The surface this nanobody covers is made of a few strands and the loops beside them, together with the tail of the chain. It is largely hydrophobic, with charged side chains and backbone groups available for polar contacts. It belongs to an integrative and conjugative element protein of the TIGR02256 family, from Rhizobiaceae.

Here is the target: MQPDMIYAMGPKAYVLLPARVLAIMQSFVVGDEGQREAGGILIGSHRGDHIEIKDCTVPLRSDVRKRFLFDRKDRGHQKAAMTAWNSSGGTETFVGEWHSHPEDYPRPSSLDRSTWRDITMRENRKVIFMIVGRKELWAGWGKTGVIEPIYPVI

And here is the starting nanobody: QVQLVESGGGLVQAGGSLRLACIASGRITSTNPMAWFRQAPGKEREFVAAIVEPFGATYYGESVKGRFTISRDNAKNTVYLQMNRLKPEDTAVYFCAALDGDTIGYRTIYDPDFWGQGTQVTVSS

The predicted pose of the binder on its target:
Amino acid sequence: MQPDMIYAMGPKAYVLLPARVLAIMQSFVVGDEGQREAGGILIGSHRGDHIEIKDCTVPLRSDVRKRFLFDRKDRGHQKAAMTAWNSSGGTETFVGEWHSHPEDYPRPSSLDRSTWRDITMRENRKVIFMIVGRKELWAGWGKTGVIEPIYPVI
Amino acid sequence: QVQLVESGGGLVQAGGSLRLACIASGRITSTNPMAWFRQAPGKEREFVAAIVEPFGATYYGESVKGRFTISRDNAKNTVYLQMNRLKPEDTAVYFCAALDGDTIGYRTIYDPDFWGQGTQVTVSS
């Protein structure tokens, strides 16, 4: 059983990625699922400067999945974020997005960075970005058009 | 000046319990990942447990899982290791360790920045 991951987002600021959420993302880089990019949003809570990821969405019917593209089109992702907000009494919400690369050691493409920049310009808070690969997870955060990688502390 | 000072070691019979404490000083606070390691004679240093606030996240080596509990008292800037059902194989010098909170993305708790002096735990059969 793999443990929860914790990333340093800056001095004394951390992101928790639960093992359950990581396992869901990893399921999309193996077998036939690994032939096309998958993705979704990350749902969680802000705890001061820290972010606790609690759940994620997965590809939905209207999403676009290609070998080198995941385009989150389905309104179900936004609905899931709204449901989390309402059911948590206003503490759980959109905290980021994830997608897969069909490769061992993923790194953001120029398209990924462009898409993420647009997201960070719409969001008022730090946004978490994750790319799951076959052997490694790439992670970063962004705000106001700036994207920074983050690394695990455990 | 970072200092980590361990205490609570000693001699105990198999099946017994001990509680180790590690008092941190300097810039080490509750937001720094902290851990216990141990080293038995003739063996490599072994990860025992870690704690990462603010999530209350705890991690354990396979050989101690279910028997040892790591915890933290933020008011005293102290990390504890409660060791229950001790076995002769637990005999070792136990070291407190911490990761520098000012070093972004360079090290994990498995390669920590600061170490204490160690405290001896001896479990007799």

Every structure and outcome we will discuss is a computer prediction, with nothing measured at the bench. Residues are numbered sequentially along each chain, without an antibody numbering scheme.

At the outset, the binder's CDR1 lies against target K12 and Y14, CDR2 covers the strands around target I6, and CDR3 reaches both target P11 and the tail at V153 and I154. Each variant is made from the best design so far, which we call the reference.

## G101A and I104T

We begin with G101A and I104T in CDR3, which together are expected to enhance affinity. Binder G101 only grazes target P11 and K12, whereas A101 forms a backbone-to-backbone hydrogen bond with K12. Alanine is less flexible than glycine and may steady the loop for that bond. The smaller T104 keeps isoleucine's contact with target P11 but lets go of G10, and binder T108 trades packing against target V153 for a hydrogen bond to its backbone. We cannot divide the credit between the mutations, and both enter the reference.

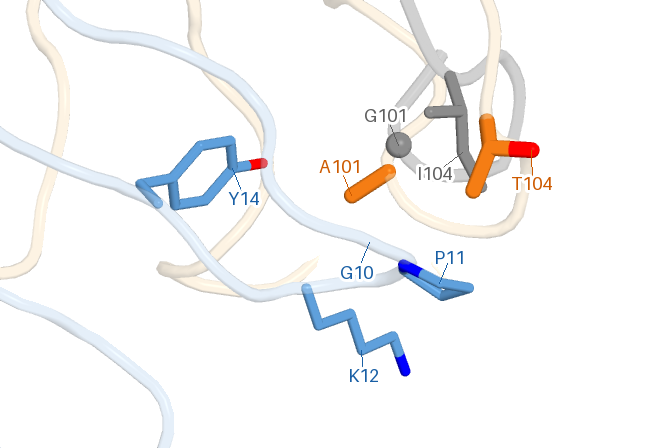
G101A and I104T near target G10, P11, K12 and Y14, with old side chains in gray, new ones in orange and target residues in blue. The close-ups each come from a single predicted structure, whose polar contacts are dashed; the text counts only contacts that most of the models share.

## P33N and R107Y

Pairing P33N in CDR1 with R107Y in CDR3 gives a variant predicted to bind far worse. In the reference, binder P33 rests against target Y14, while R107 just brushes target P152 and V153. The variant cannot be placed reliably, so we have no new contacts to read. Losing a rigid proline against an aromatic ring could be costly, but the new tyrosine could also be responsible.

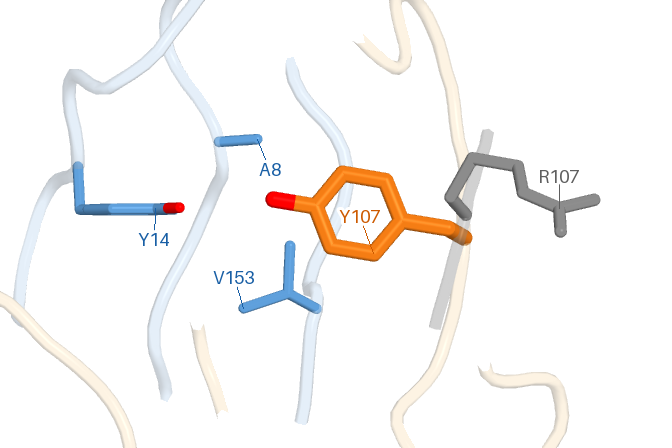
R107Y near target A8, Y14 and V153, with the variant superimposed on the reference pose.

## N32K

N32K, in CDR1, is expected to hurt. Asparagine here skims target Y14, and lysine does little more, skimming P11 as well. The losses are elsewhere: binder T31 stops packing against target K12, P33 leaves target Y14, and A101 loses its hydrogen bond to K12. Perhaps the long, positive side chain unsettles the loops around a target lysine of like charge.

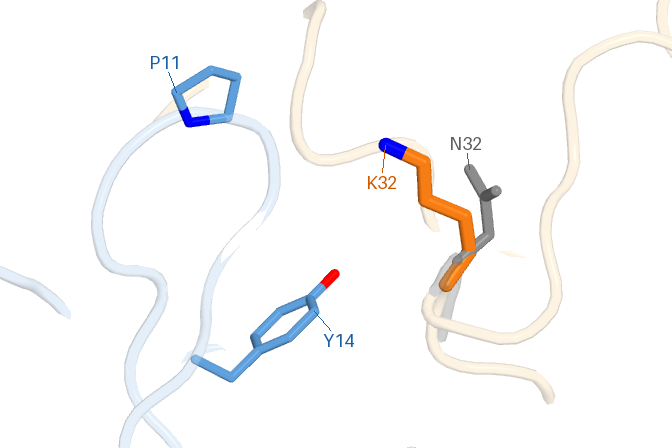
N32K alongside target P11 and Y14.

## F55D and I109V

With F55D in CDR2 and I109V in CDR3, the design ranks far lower. Binder F55 normally nestles among target I6, Y14, V15, L16, H50, I51 and E52. Binder I109 touches target I154 and shares a backbone hydrogen bond with V153. No trustworthy arrangement emerges for the variant. Aspartate looks the likelier culprit, since it would bring a negative charge into a largely hydrophobic site beside a glutamate, but neither mutation is tested alone.

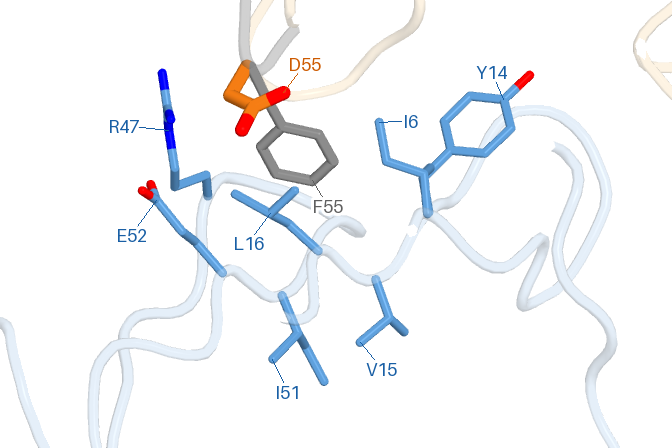
F55D overlaid on the reference pose, among target I6, Y14, V15, L16, R47, I51 and E52.

## T103S

T103S leaves predicted affinity about the same. Neither threonine nor serine makes lasting contact with the target from this CDR3 position, which probably explains why the methyl group is dispensable. Binder P54 picks up target Y14, and T108 swaps its hydrogen bond to target V153 for packing, with no clear net effect. We keep T103.

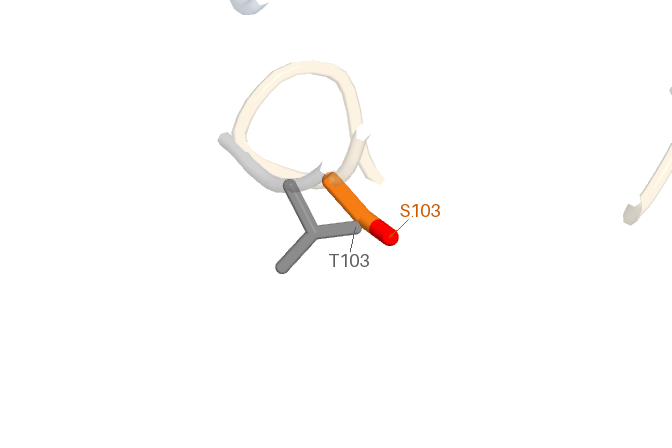
T103S, with no target residue near enough to be shown.

## Y59K

In CDR2, Y59K is expected to reduce affinity sharply. The binder's tyrosine lies against target P3, I6 and I154 and hydrogen bonds to the backbone of D4. Lysine keeps only the contact with I154. Binder V52 now reaches target I154 and P54 reaches Y14, but these do not compensate. A slim, flexible chain seems a poor substitute for a broad ring on this hydrophobic patch.

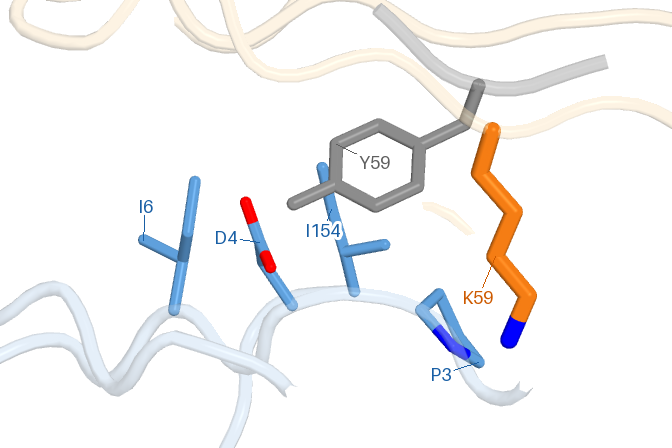
Y59K facing target P3, D4, I6 and I154.

## Y59H

Histidine at the same position, Y59H, is predicted to bind worse than the reference, though by less than lysine. It preserves tyrosine's contacts with target P3 and I154 and the hydrogen bond to D4, but loses I6. Binder A57 now touches target I6, and V52 touches I154. The comparison suggests that a polar ring does part of the job, while tyrosine's larger ring covers the patch more fully.

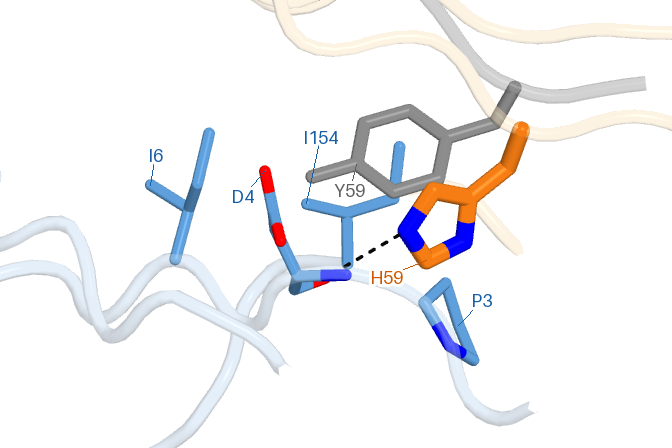
Y59H with target P3, D4, I6 and I154 around it.

## A50L and Y110G

Next come A50L in CDR2 and Y110G in CDR3, a combination that ranks far lower. Both positions face target I154: binder A50 makes glancing contact, and Y110 sits against it. The variant's position on the target is too uncertain to interpret. Leucine might crowd the site, while glycine removes an aromatic side chain, and this pair cannot tell us which matters more.

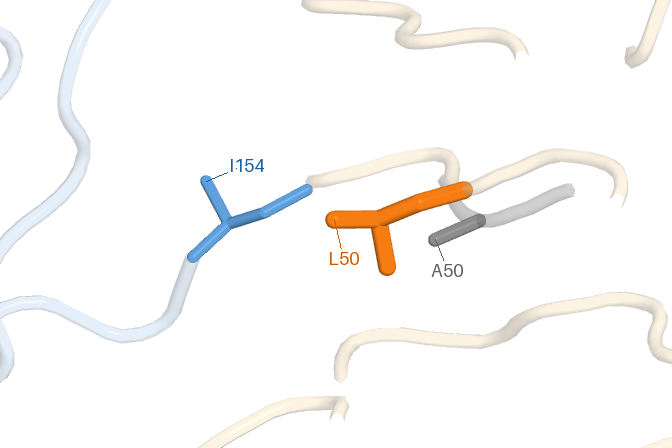
A50L next to target I154.

## T108P and I109V

The neighboring CDR3 mutations T108P and I109V are expected to hurt badly. In the reference, binder T108 and I109 both hydrogen bond to the backbone of target V153, and I109 also leans on I154. The variant has no dependable binding geometry. Proline lacks threonine's hydroxyl and restricts the backbone, so it could disrupt this pairing. However, I109V has now appeared in both this setback and the one with F55D, so even that modest trim is suspect.

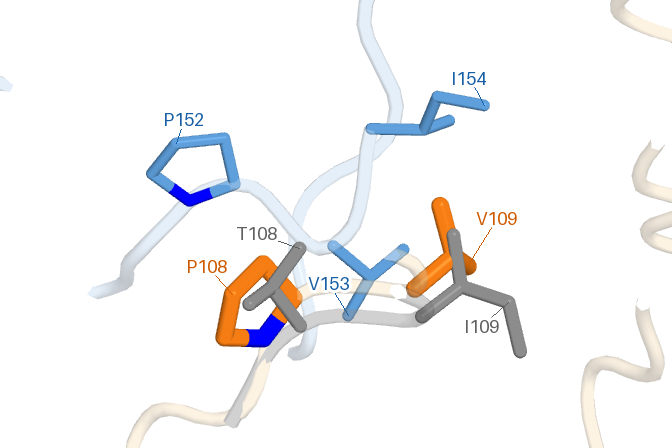
T108P and I109V along target P152, V153 and I154.

## V52R and Y106K

When V52R in CDR2 joins Y106K in CDR3, the variant is predicted to bind much worse. Binder V52 ordinarily meets target I6, and Y106 meets target Y151. With no credible model of the new complex, we can only reason from chemistry. Each mutation replaces a hydrophobic contact with a long, positively charged side chain, and either could be damaging.

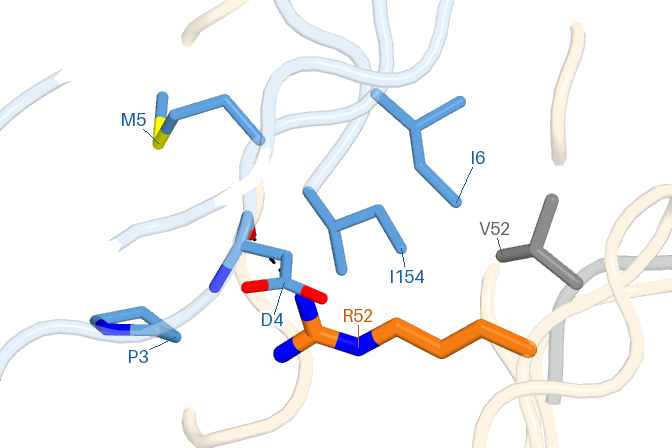
V52R near target P3, D4, M5, I6 and I154.

## A50L and V52G

Combining A50L and V52G within CDR2 is expected to reduce affinity greatly. Glycine removes the side chain that touches target I6, and leucine adds bulk where alanine only just reaches target I154. Again the binder cannot be positioned with confidence. A50L has fared badly with different partners, which hints at limited room without proving it.

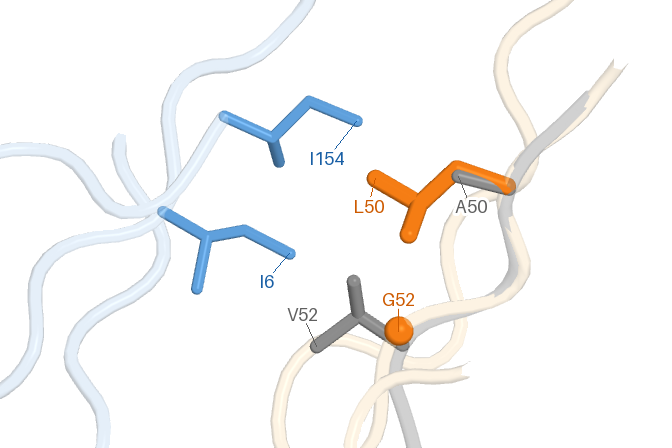
V52G and A50L near target I6 and I154, with the variant placed onto the reference pose.

## D102E

The CDR3 mutation D102E is expected to help. Aspartate already forms a salt bridge with target K12, and glutamate retains it. Binder A101 now also packs against K12, while T108 exchanges its hydrogen bond to target V153 for packing. Glutamate's extra methylene may let the charges meet while the loop settles more closely around the lysine. E102 joins the reference.

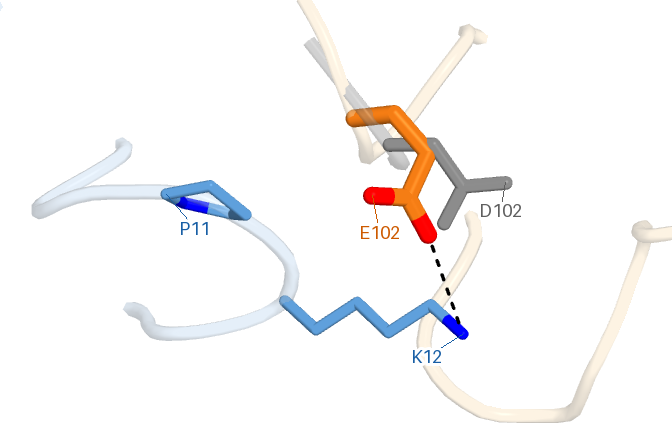
D102E beside target P11 and K12.

## G105A and T108N

Still in CDR3, a variant carrying G105A and T108N ranks lower. Binder G105 lightly touches target Y151, and alanine has no persistent contact there. N108 lies against target V153 much as threonine does, and binder E102 gains packing against target K12. These small shifts do not explain the decline, and we cannot assign it to either mutation.

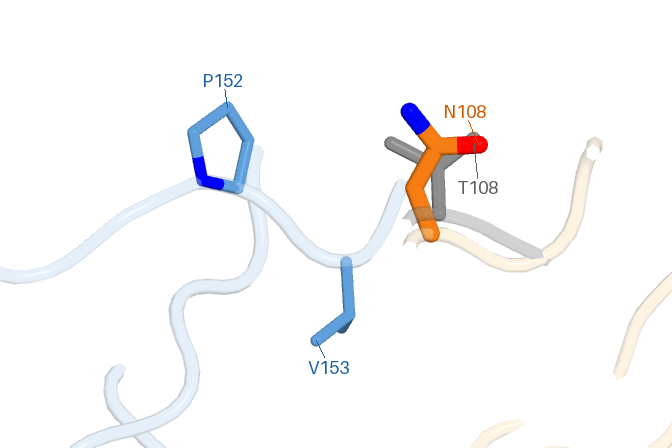
T108N alongside target P152 and V153.

## T29D

Over in CDR1, T29D is predicted to bind better. Threonine has no regular partner on the target, but aspartate forms a salt bridge with target K12. That lysine now has acidic partners from both CDR1 and CDR3. Because this is a single mutation and the other contacts hold, the added charge pairing is the likely reason. We carry D29 forward.

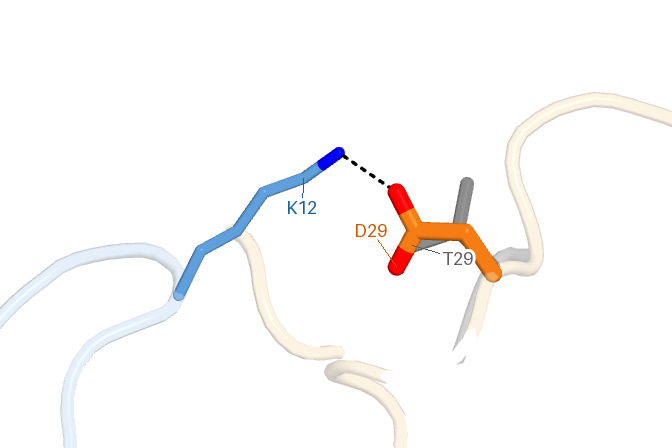
T29D and target K12.

## Y110G

On its own, Y110G is expected to reduce affinity. The binder's tyrosine covers part of target I154, and glycine gives up that contact with nothing in return, so the ring appears to be useful. The drop is smaller than it was with A50L included. That suggests leucine added harm of its own, although the reference has changed in between.

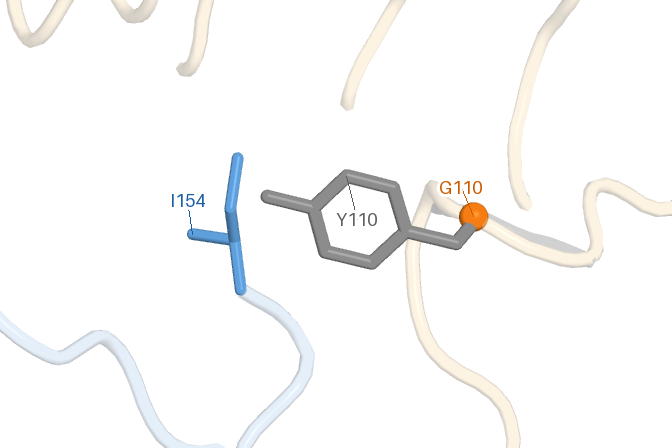
Y110G next to target I154.

## V52G and E102I

Putting V52G in CDR2 together with E102I in CDR3 is expected to hurt severely. Glycine cannot supply valine's contact with target I6, and isoleucine cannot form glutamate's salt bridge with target K12. The prediction settles on no convincing complex. Removing support from separate parts of the interface may be too much, but the individual costs remain unknown.

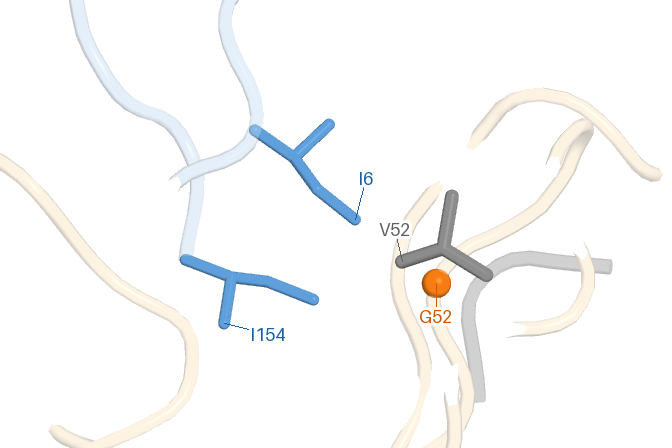
V52G near target I6 and I154.

## Y59S and Y110A

With Y59S in CDR2 and Y110A in CDR3, the variant ranks far lower. Serine loses tyrosine's contacts with target P3, D4 and I6 and only grazes I154. Alanine at 110 no longer holds I154, and binder I109 slips off it too. New contacts from binder V52, F55 and A57, to target I154, R47 and I6 respectively, do not make up the difference. This agrees with the single mutations, in which replacing either tyrosine is unfavorable.

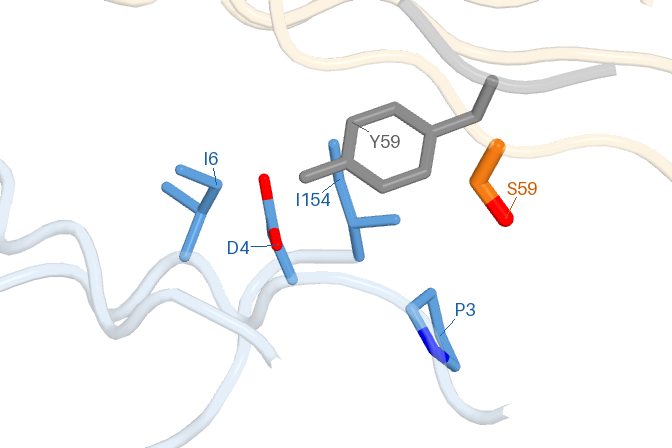
Y59S facing target P3, D4, I6 and I154.

## What this target wants

The best design overall carries T29D, G101A, D102E and I104T. It is predicted to bind far better than the starting nanobody, and its modelled interface is confident.

Here is its sequence: QVQLVESGGGLVQAGGSLRLACIASGRIDSTNPMAWFRQAPGKEREFVAAIVEPFGATYYGESVKGRFTISRDNAKNTVYLQMNRLKPEDTAVYFCAALDAETTGYRTIYDPDFWGQGTQVTVSS

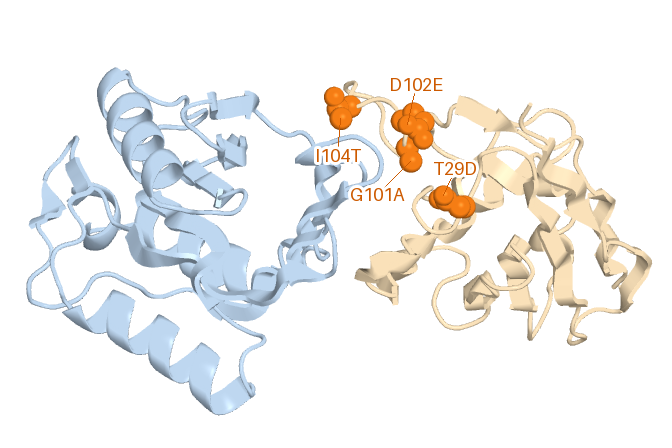
The final complex, with the target in pale blue, the binder in pale orange and side chains that differ from the start as orange spheres.

The predictions favor acidic side chains around target K12, specifically aspartate at binder position 29 and glutamate at 102. They also favor A101, whose backbone bonds to that lysine, in combination with T104. Nearby, binder T31 and P33 maintain the contacts with target Y14.

Across the hydrophobic surface, they favor tyrosine at binder position 59, spanning target P3, I6 and I154, and at 110, against I154. Binder F55 among the strands, V52 against target I6, Y106 against Y151, and T108 and I109 along the tail also look worth keeping, as does the small A50, although these were changed only in pairs.

By the same predictions, we should avoid lysine at binder position 32, charges in place of hydrophobic contacts, and small side chains in place of the interface's aromatic rings. The preferred binder preserves its hydrophobic coverage and backbone hydrogen bonds, and brings negative charge to the target's K12.